# Designing a nanobody against smi_1877

The target is smi_1877, a bacterial protein of the UPF0237 family. Its site spans two helices, nearby strands and loops, including one loop rich in acidic residues.

Target sequence: MSIFVRIMLYYLKRILFNVQVSYFKKNWSLLMKAIITVVGKDKSGIVAGVSGKIAELGLNIDDISQTVLDEYFTMMAVVSSDEKQDFTYLRNEFETFGQTLNVKINIQSAAIFEAMYNI

Starting nanobody: QVQLVESGGGVVQPGRSLRLSCAASGFTISSAYLGWYRQAPGKQRELVASINGRPGYPNYADSVKGRFTISRDNSKNTMYLQMNSLKPEDTAVYYCATKIARYYRSRKYWGQGTQVTVSS

Computed backbone of the complex, before any changes:
């Protein structure tokens, strides 16, 4: 099993739990929920950098988890917003920012995981 | 020390304009999330307008689109809300806000608020 599949399985359980908790909570002020994933070599300052970028873009950090698996630093953040968000804009912002930290950063709508799970 | 100070509120007649200012200290606004919120009596605080990222991604509540304009002046570290064609339903306390990362969390900071009253 590849290291990336193991990382995805580890975070999948946390994603499903957080989606269930958010669904139970009244969400009249939340317009979107998304998952940010970061993969790179073990490097200090990545969490602070990514957390800062999330705040600059006006997103809320609902949960954050990190681990070192083999030689890779991995991080997952559950983020939300009470504003409509353009995912093309967000994806480009995190891609550019990830390059400055020498890490791969992806952002995905939480709805994509719900669709994947139903299939 | 993160601080936000609103000014420019007042009492105006319907159809008139006001410009709110939000002076920021303790952080640089040029790439920060900045928002204007308002709260009318007995209602929940609601987003009016926001700018985020670099160069900024302005967002407006439907009720103010075309009438209100958010902007910032980086040289003065100040955000503005130009409010045109004011209506009685715009009456509220207006707050500016920002979000700052604190390691594993983001924290929202608020100003003290400035009253805007639109009445005949």
């Amino acid at each position: 099993m590849s290291i990336f599949v193991r990382i995805m399985l580890y975070y999948l359980k946390r994603i499903l739990f957080n989606v269930q908790v958010s669904y139970f909570k009244k969400n009249w002020s939340l317009l979107m929920k998304a998952i940010i994933t970061v993969v790179g070599k073990d490097k200090s300052g990545i969490v602070a950098g990514v957390s800062g970028k999330i705040a600059e873009l006006g997103l809320n950090i609902d949960d954050i988890s990190q681990t070192v698996l083999d030689e890779y630093f991995t991080m997952m953040a559950v983020v939300s917003s009470d504003e409509k968000q353009d995912f093309t804009y967000l994806r480009n912002e995190f891609e550019t920012f990830g390059q400055t930290l020498n890490v791969k950063i992806n952002i995905q709508s939480a709805a994509i995981f719900e669709a994947m799970y139903n299939i | 020390q993160v601080q936000l100070v609103e000014s420019g509120g007042g009492v105006v007649q319907p159809g008139r304009s006001l410009r709110l200012s939000c002076a920021a200290s303790g952080f640089t606004i040029s790439s920060a999330y900045l928002g204007w919120y308002r709260q009318a009596p007995g209602k929940q605080r609601e987003l009016v307008a926001s700018i985020n990222g670099r160069p900024g991604y302005p967002n407006y509540a439907d009720s103010v689109k075309g009438r209100f304009t958010i902007s910032r002046d980086n040289s003065k570290n100040t955000m503005y809300l130009q409010m045109n064609s004011l209506k009685p339903e715009d009456t509220a306390v207006y707050y500016c806000a920002t979000k700052i990362a604190r390691y594993y969390r983001s924290r929202k900071y608020w100003g003290q608020g400035t009253q805007v009253t639109v009445s005949s």

All structures and binding outcomes here are computed predictions, not measurements. Numbering runs sequentially along each chain, without an antibody scheme. Residues belong to the nanobody unless marked as the target's.

## CDR1 and its neighbouring loops

The first mutant, Ser50Gly in CDR2 with Tyr104His in CDR3, is predicted to bind far worse than the start. Originally, Ser50 hydrogen-bonds to target Glu83, and Tyr104 rests against target Val47 and Ile64. The mutant cannot be placed reliably, so either edit could be responsible.

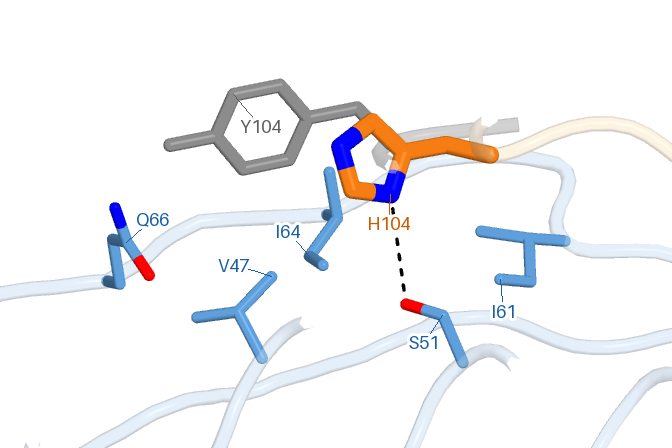
Tyr104His near target Val47, Ile64 and Gln66, with the old side chain gray, the new one orange and target residues blue. Dashes in these pictures mark polar contacts in a single prediction; the description keeps to bonds found in a majority of the models.

With Tyr33Trp in CDR1 and Asn52Thr in CDR2, predicted affinity rises, making this the current lead. The broader ring covers target Glu56, Leu57 and Gly58 and still hydrogen-bonds to target Glu83, though a backbone bond is lost. Thr52 stays against target Leu57 without asparagine's hydrogen bond. New polar contacts may also help: Arg54 pairs with target Glu56, while Tyr37 and Lys108 engage target Asp82.

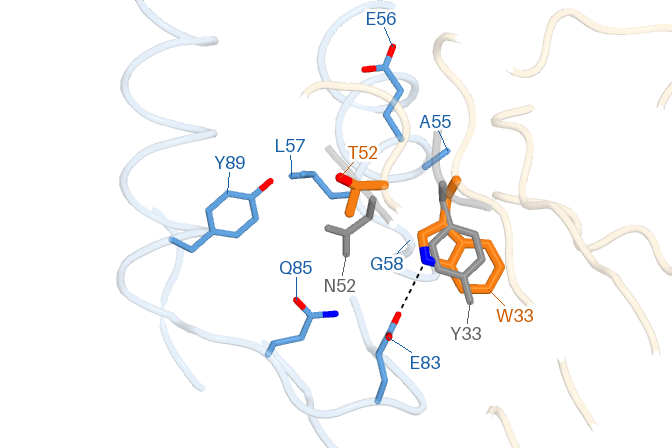
Tyr33Trp and Asn52Thr beside target Glu56, Leu57, Gly58 and Glu83.

Ser31Asn in CDR1 with Tyr104Gln leaves predicted affinity about level, and neither is kept. Position 31 only grazes target Glu56 either way. Gln104 loses tyrosine's hydrogen bond to target Gln66 but still meets target Val47 and Ile64, which may suffice.

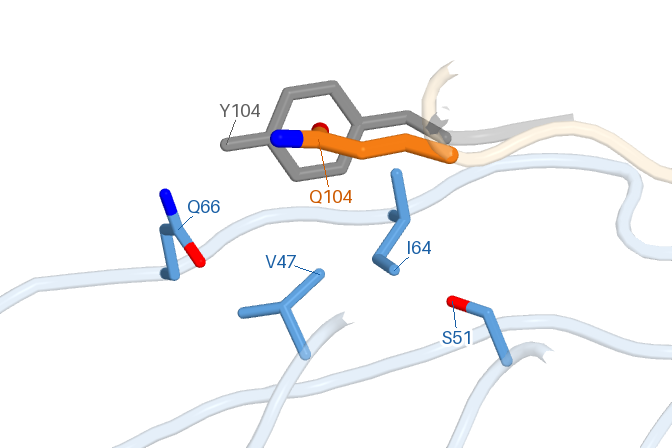
Tyr104Gln with target Val47, Ile64 and Gln66.

## CDR2 and the target helix bearing Tyr89

Ser31His with Tyr57Met also makes little predicted difference, so the lead stands. His31 remains peripheral, and methionine replaces the CDR2 ring against target Tyr89, plausibly offering similar nonpolar surface.

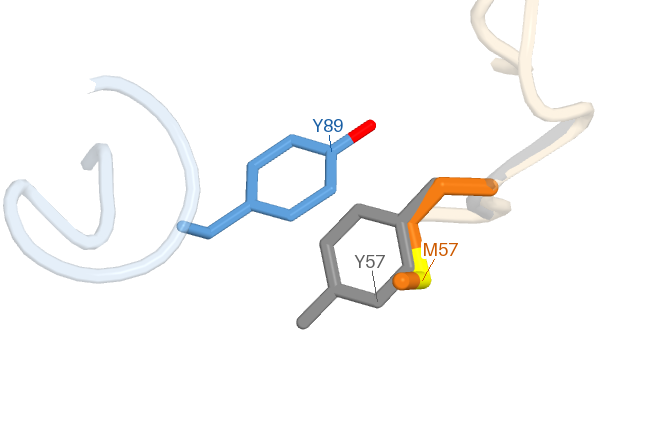
Tyr57Met beside target Tyr89.

The calculation favors Pro55Ser in CDR2 with Arg102Glu in CDR3, and both carry forward. Proline lies against target Tyr89 and Glu93, whereas serine hydrogen-bonds to that tyrosine, as Thr52 now does too. These bonds may outweigh Ser106 losing its hold on target Ile61. Position 102 has no lasting contact before or after, though its charge reversal could contribute.

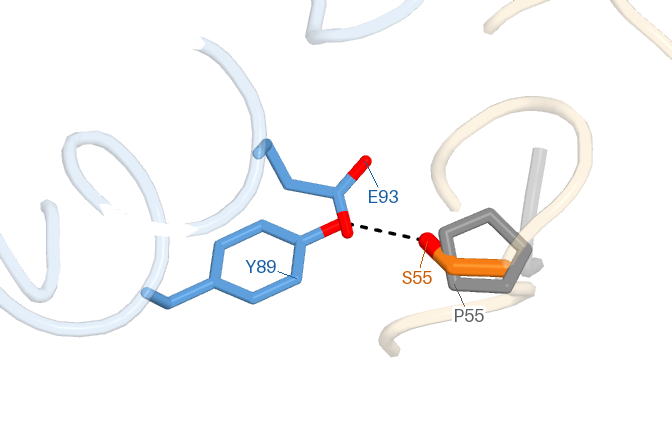
Pro55Ser with target Tyr89 and Glu93.

Predicted affinity falls steeply with Tyr57Thr and Tyr104Phe, which are dropped. In the current lead, the tyrosines hydrogen-bond to target Asp86 and Gln66, respectively. Removing both phenolic hydroxyls may be costly, but the mutant yields no dependable complex to inspect.

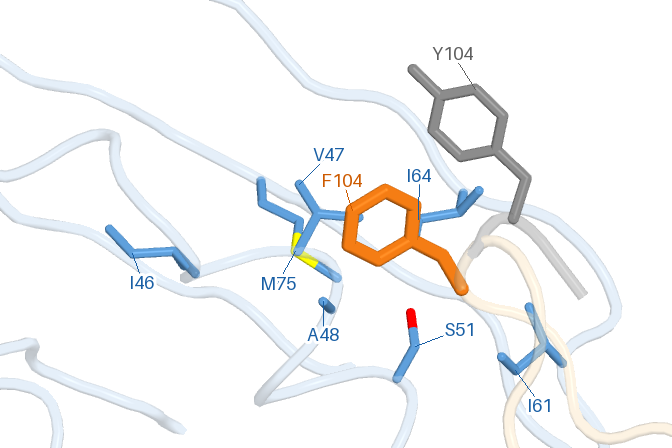
Tyr104Phe laid onto the earlier design's pose, near target Val47, Ile61 and Ile64.

## CDR3 along the target helix bearing Ser51

Tyr57Met, now paired with Ala101Val, is strongly disfavored by the calculation. Methionine keeps contact with target Tyr89 but loses the bond to target Asp86, which the lead lacked when this edit first appeared. Valine extends alanine's contact from target Ser51 to Gly52, while Tyr103 loses its backbone bond to that serine, suggesting crowding.

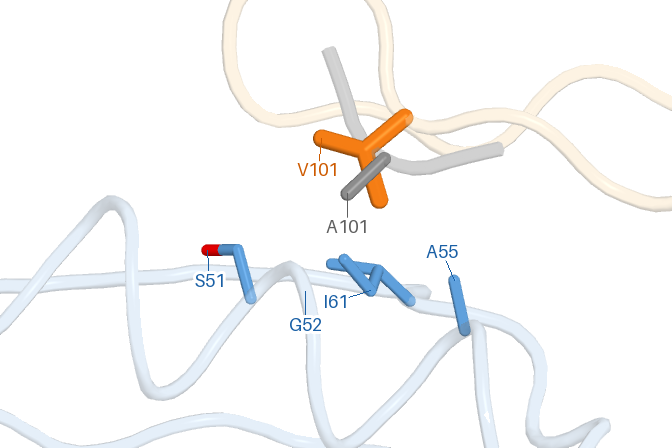
Ala101Val against target Ser51 and Gly52.

Ser55Gly with Ala101Arg gives much lower predicted affinity, leaving the lead unchanged. Glycine removes the hydroxyl that bonds to target Tyr89. Arg101 still meets target Ser51, but Trp33, Leu47 and Thr52 lose packing contacts, perhaps because its bulk disturbs the fit.

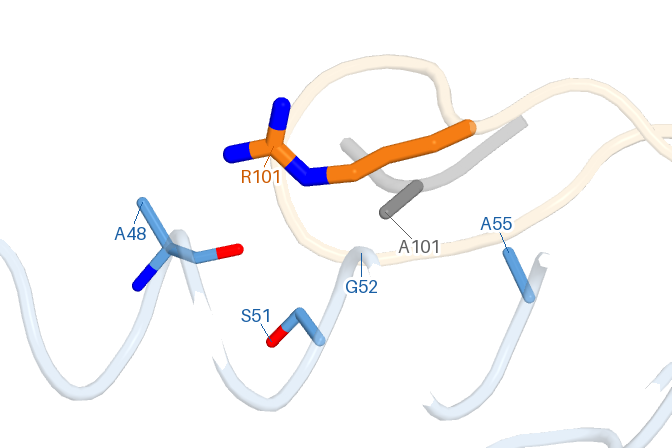
Ala101Arg near target Ser51, Gly52 and Ala55.

Tyr103Gly and Ser106Thr together are predicted to boost binding, and both join the lead. Gly103 gives up contact with target Val47 but keeps the backbone bond to target Ser51. Where serine only brushes the surface, Thr106 nestles against target Ala55 and Ile61 and hydrogen-bonds to the latter's backbone. A methyl plus a hydroxyl seems suited to this partly nonpolar patch.

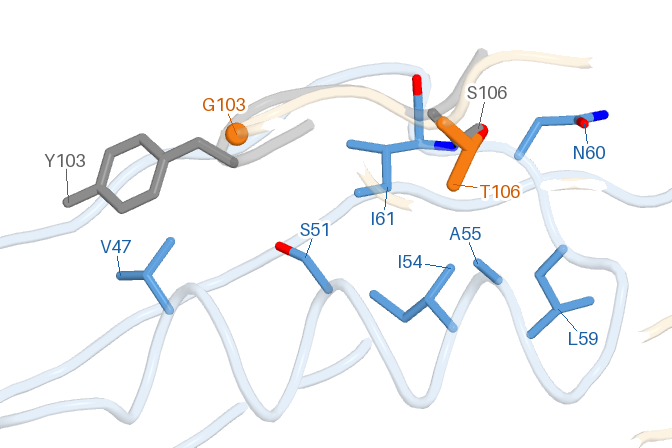
Ser106Thr and Tyr103Gly with target Val47, Ser51, Ala55 and Ile61.

## CDR2 between target Glu56 and Tyr89

Tyr57Val with Ile100Val in CDR3 is predicted to bind worse and is set aside. Val57 touches target Tyr89 but cannot bond to target Asp86, and Thr52 loses packing against that tyrosine. Position 100 only skims target Ala55 in either form, making position 57 the likelier cause.

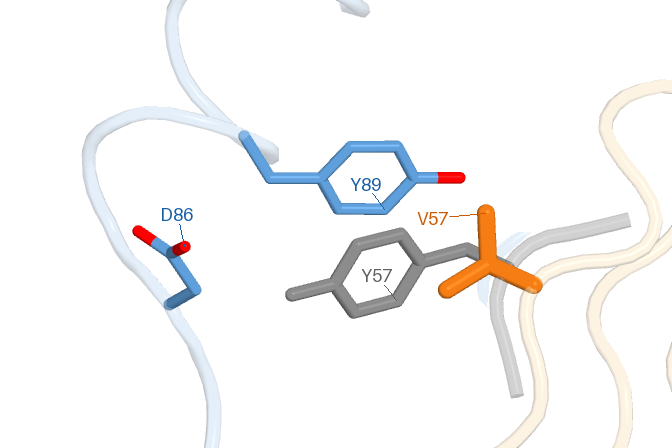
Tyr57Val with target Asp86 and Tyr89.

Arg54Gly and Pro58Thr, both in CDR2, hardly move predicted affinity and are not adopted. Glycine removes the salt bridge to target Glu56, while position 58 makes no consistent contact. Other contacts disappear too, so the level result is not readily explained.

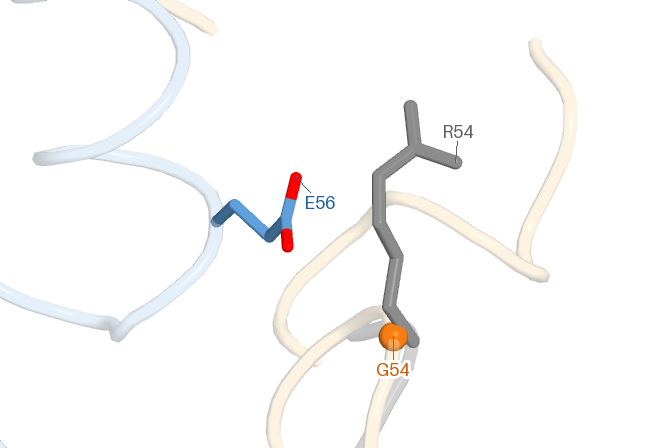
Arg54Gly beside target Glu56.

For Thr52Glu with Gly53Ala, predicted affinity is far lower. Glu52 still bonds to target Tyr89, but leaves target Leu57 and approaches target Glu93, where repulsion is likely. Ala53 preserves the backbone bond to target Glu56 and adds packing there, so the acid looks more suspect. Trp33 also loses its bond to target Glu83.

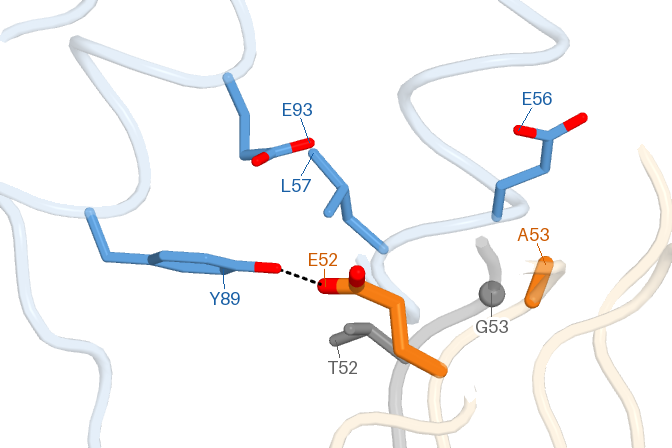
Thr52Glu and Gly53Ala among target Glu56, Leu57, Tyr89 and Glu93.

Thr52Trp with Tyr104Val is predicted to diminish binding greatly, and the lead stays. No trustworthy binding arrangement emerges. Tryptophan may overfill threonine's place by target Leu57 and Tyr89, while valine may be too short to span target Val47 and Ile64.

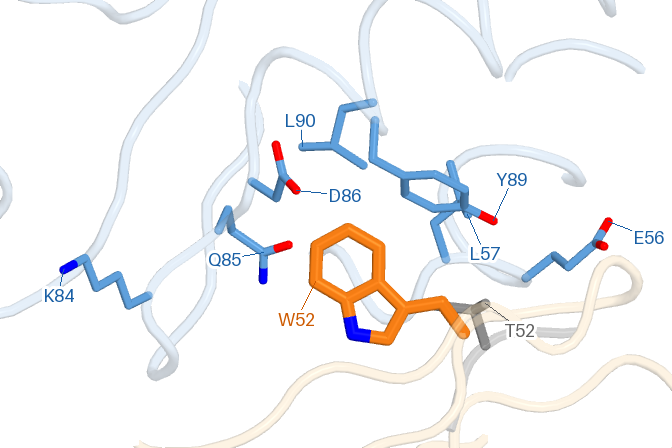
Thr52Trp near target Leu57, Asp86 and Tyr89.

## The target's strands and acidic loop

Ile100His and Gly103Asn in CDR3 are roughly neutral in the calculation and are not retained. His100 remains marginal at target Ala55, and Asn103 loses the backbone bond to target Ser51. Tyr104 releases target Ile64 and Gln66, while Thr106 gains contact with target Asn60. Whether that compensates is unclear.

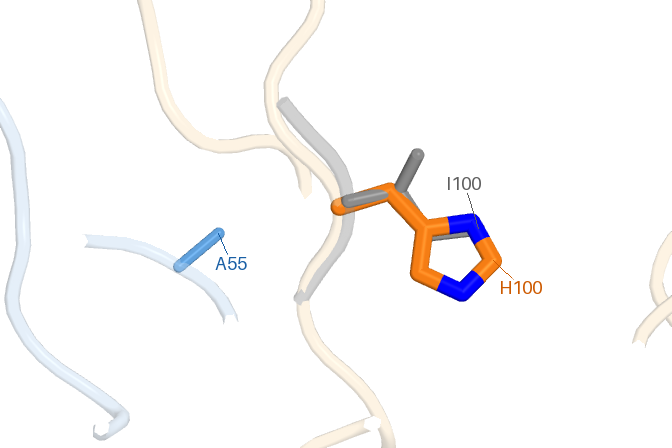
Ile100His beside target Ala55.

Predicted affinity falls sharply for Trp33Val with Ser50Asp. In the lead, both positions hydrogen-bond to target Glu83. Valine removes a broad ring and its donor, and aspartate would set one acid beside another. This remains inference, since the mutant's placement is uncertain.

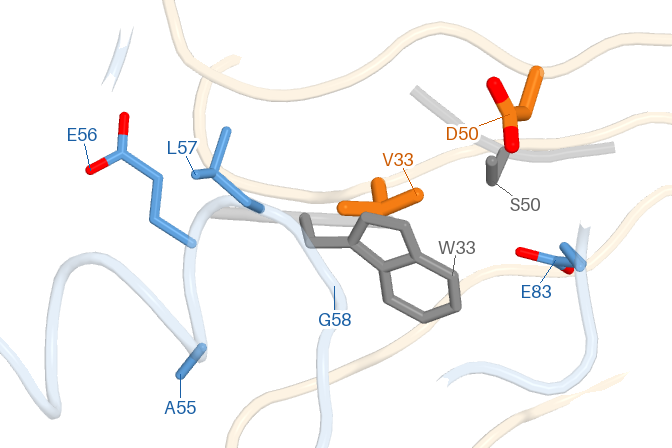
Trp33Val and Ser50Asp with target Glu56, Leu57, Gly58 and Glu83.

The calculation disfavors Gly53Tyr with Tyr57His, so neither is kept. Tyr53 leans on target Glu56 without glycine's backbone bond, and His57 trades the bond to target Asp86 for bonds to target Tyr89 and Glu93. The nanobody shifts, possibly to accommodate Tyr53, and Trp33 loses its bond to target Glu83.

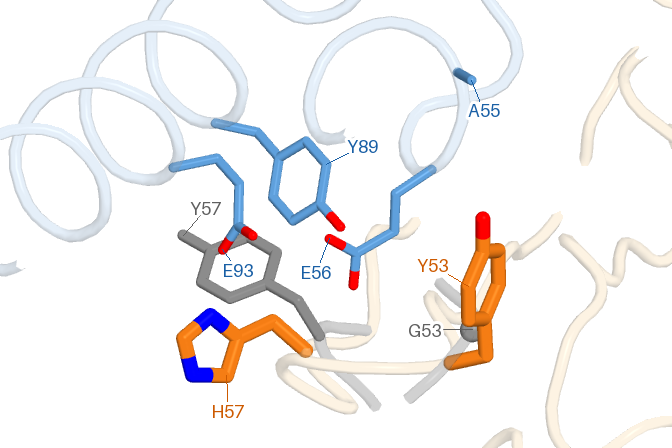
Tyr57His and Gly53Tyr near target Glu56, Tyr89 and Glu93, with the old binder laid onto the new pose.

## CDR3 at target Ile61

Ser31Asn with Thr106Met lowers predicted affinity. Asn31 stays at the fringe, as in its earlier neutral pairing, which points toward position 106. Methionine adds contact with target Ile54 but lacks the hydroxyl that bonds to the backbone of target Ile61. Asn59 also loses its bond to target Glu83.

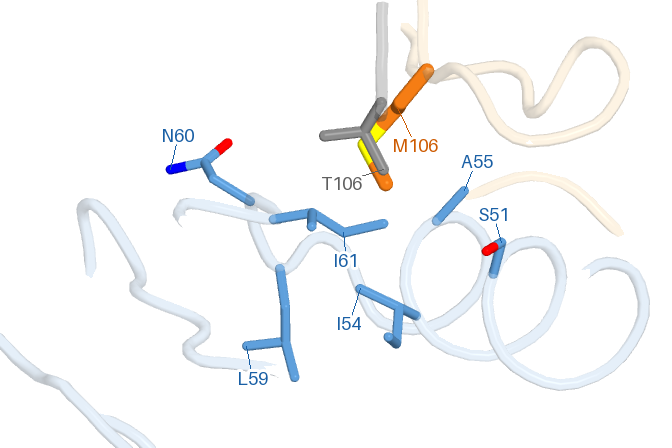
Thr106Met with target Ile54, Ala55 and Ile61.

Thr106Phe with Lys108Arg, also in CDR3, is predicted to bind far worse. Phenylalanine touches more of the target but forfeits threonine's hydrogen bond, and Arg108 exchanges the salt bridge with target Asp82 for a bond to target Asn60. Trp33, Tyr37 and Leu47 lose contacts with the acidic loop, suggesting that extra bulk unsettles the wider interface.

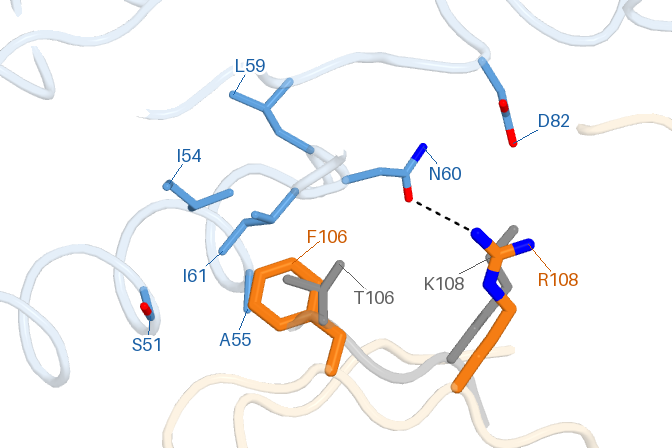
Thr106Phe and Lys108Arg near target Ala55, Asn60, Ile61 and Asp82.

## The whole interface

The best design carries Tyr33Trp, Asn52Thr, Pro55Ser, Arg102Glu, Tyr103Gly and Ser106Thr. Its predicted affinity is far higher than the start's, and its interface is modelled with confidence.

Final sequence: QVQLVESGGGVVQPGRSLRLSCAASGFTISSAWLGWYRQAPGKQRELVASITGRSGYPNYADSVKGRFTISRDNSKNTMYLQMNSLKPEDTAVYYCATKIAEGYRTRKYWGQGTQVTVSS

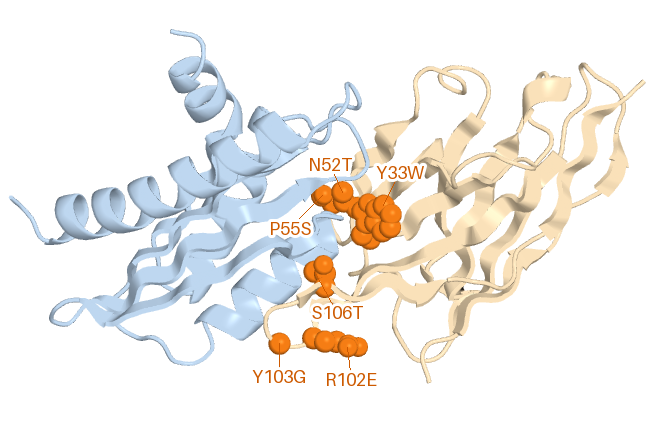
The final complex, with the target pale blue, the binder pale orange and side chains that differ from the start as orange spheres.

Because the edits come in pairs, individual preferences are inferred. At the acidic loop, the predictions favor donors and positive charge: Trp33, Ser50 and Asn59 for target Glu83, and framework Tyr37 with Lys108 for target Asp82. Around target Tyr89, they favor small hydroxyl side chains at 52 and 55, plus a tyrosine at 57 that reaches target Asp86.

In CDR3, the favored arrangement has Lys99 bonding to target Gly58 and Asn60, small residues at 101 and 103 beside target Ser51, Tyr104 across target Val47 and Ile64, and threonine at 106. Positions 31, 54, 58 and 100 appear more tolerant. The predictions argue against acids at 50 or 52, shrinking 33, and bulk at 52, 53, 101 or 106, even when a larger side chain touches more of the target.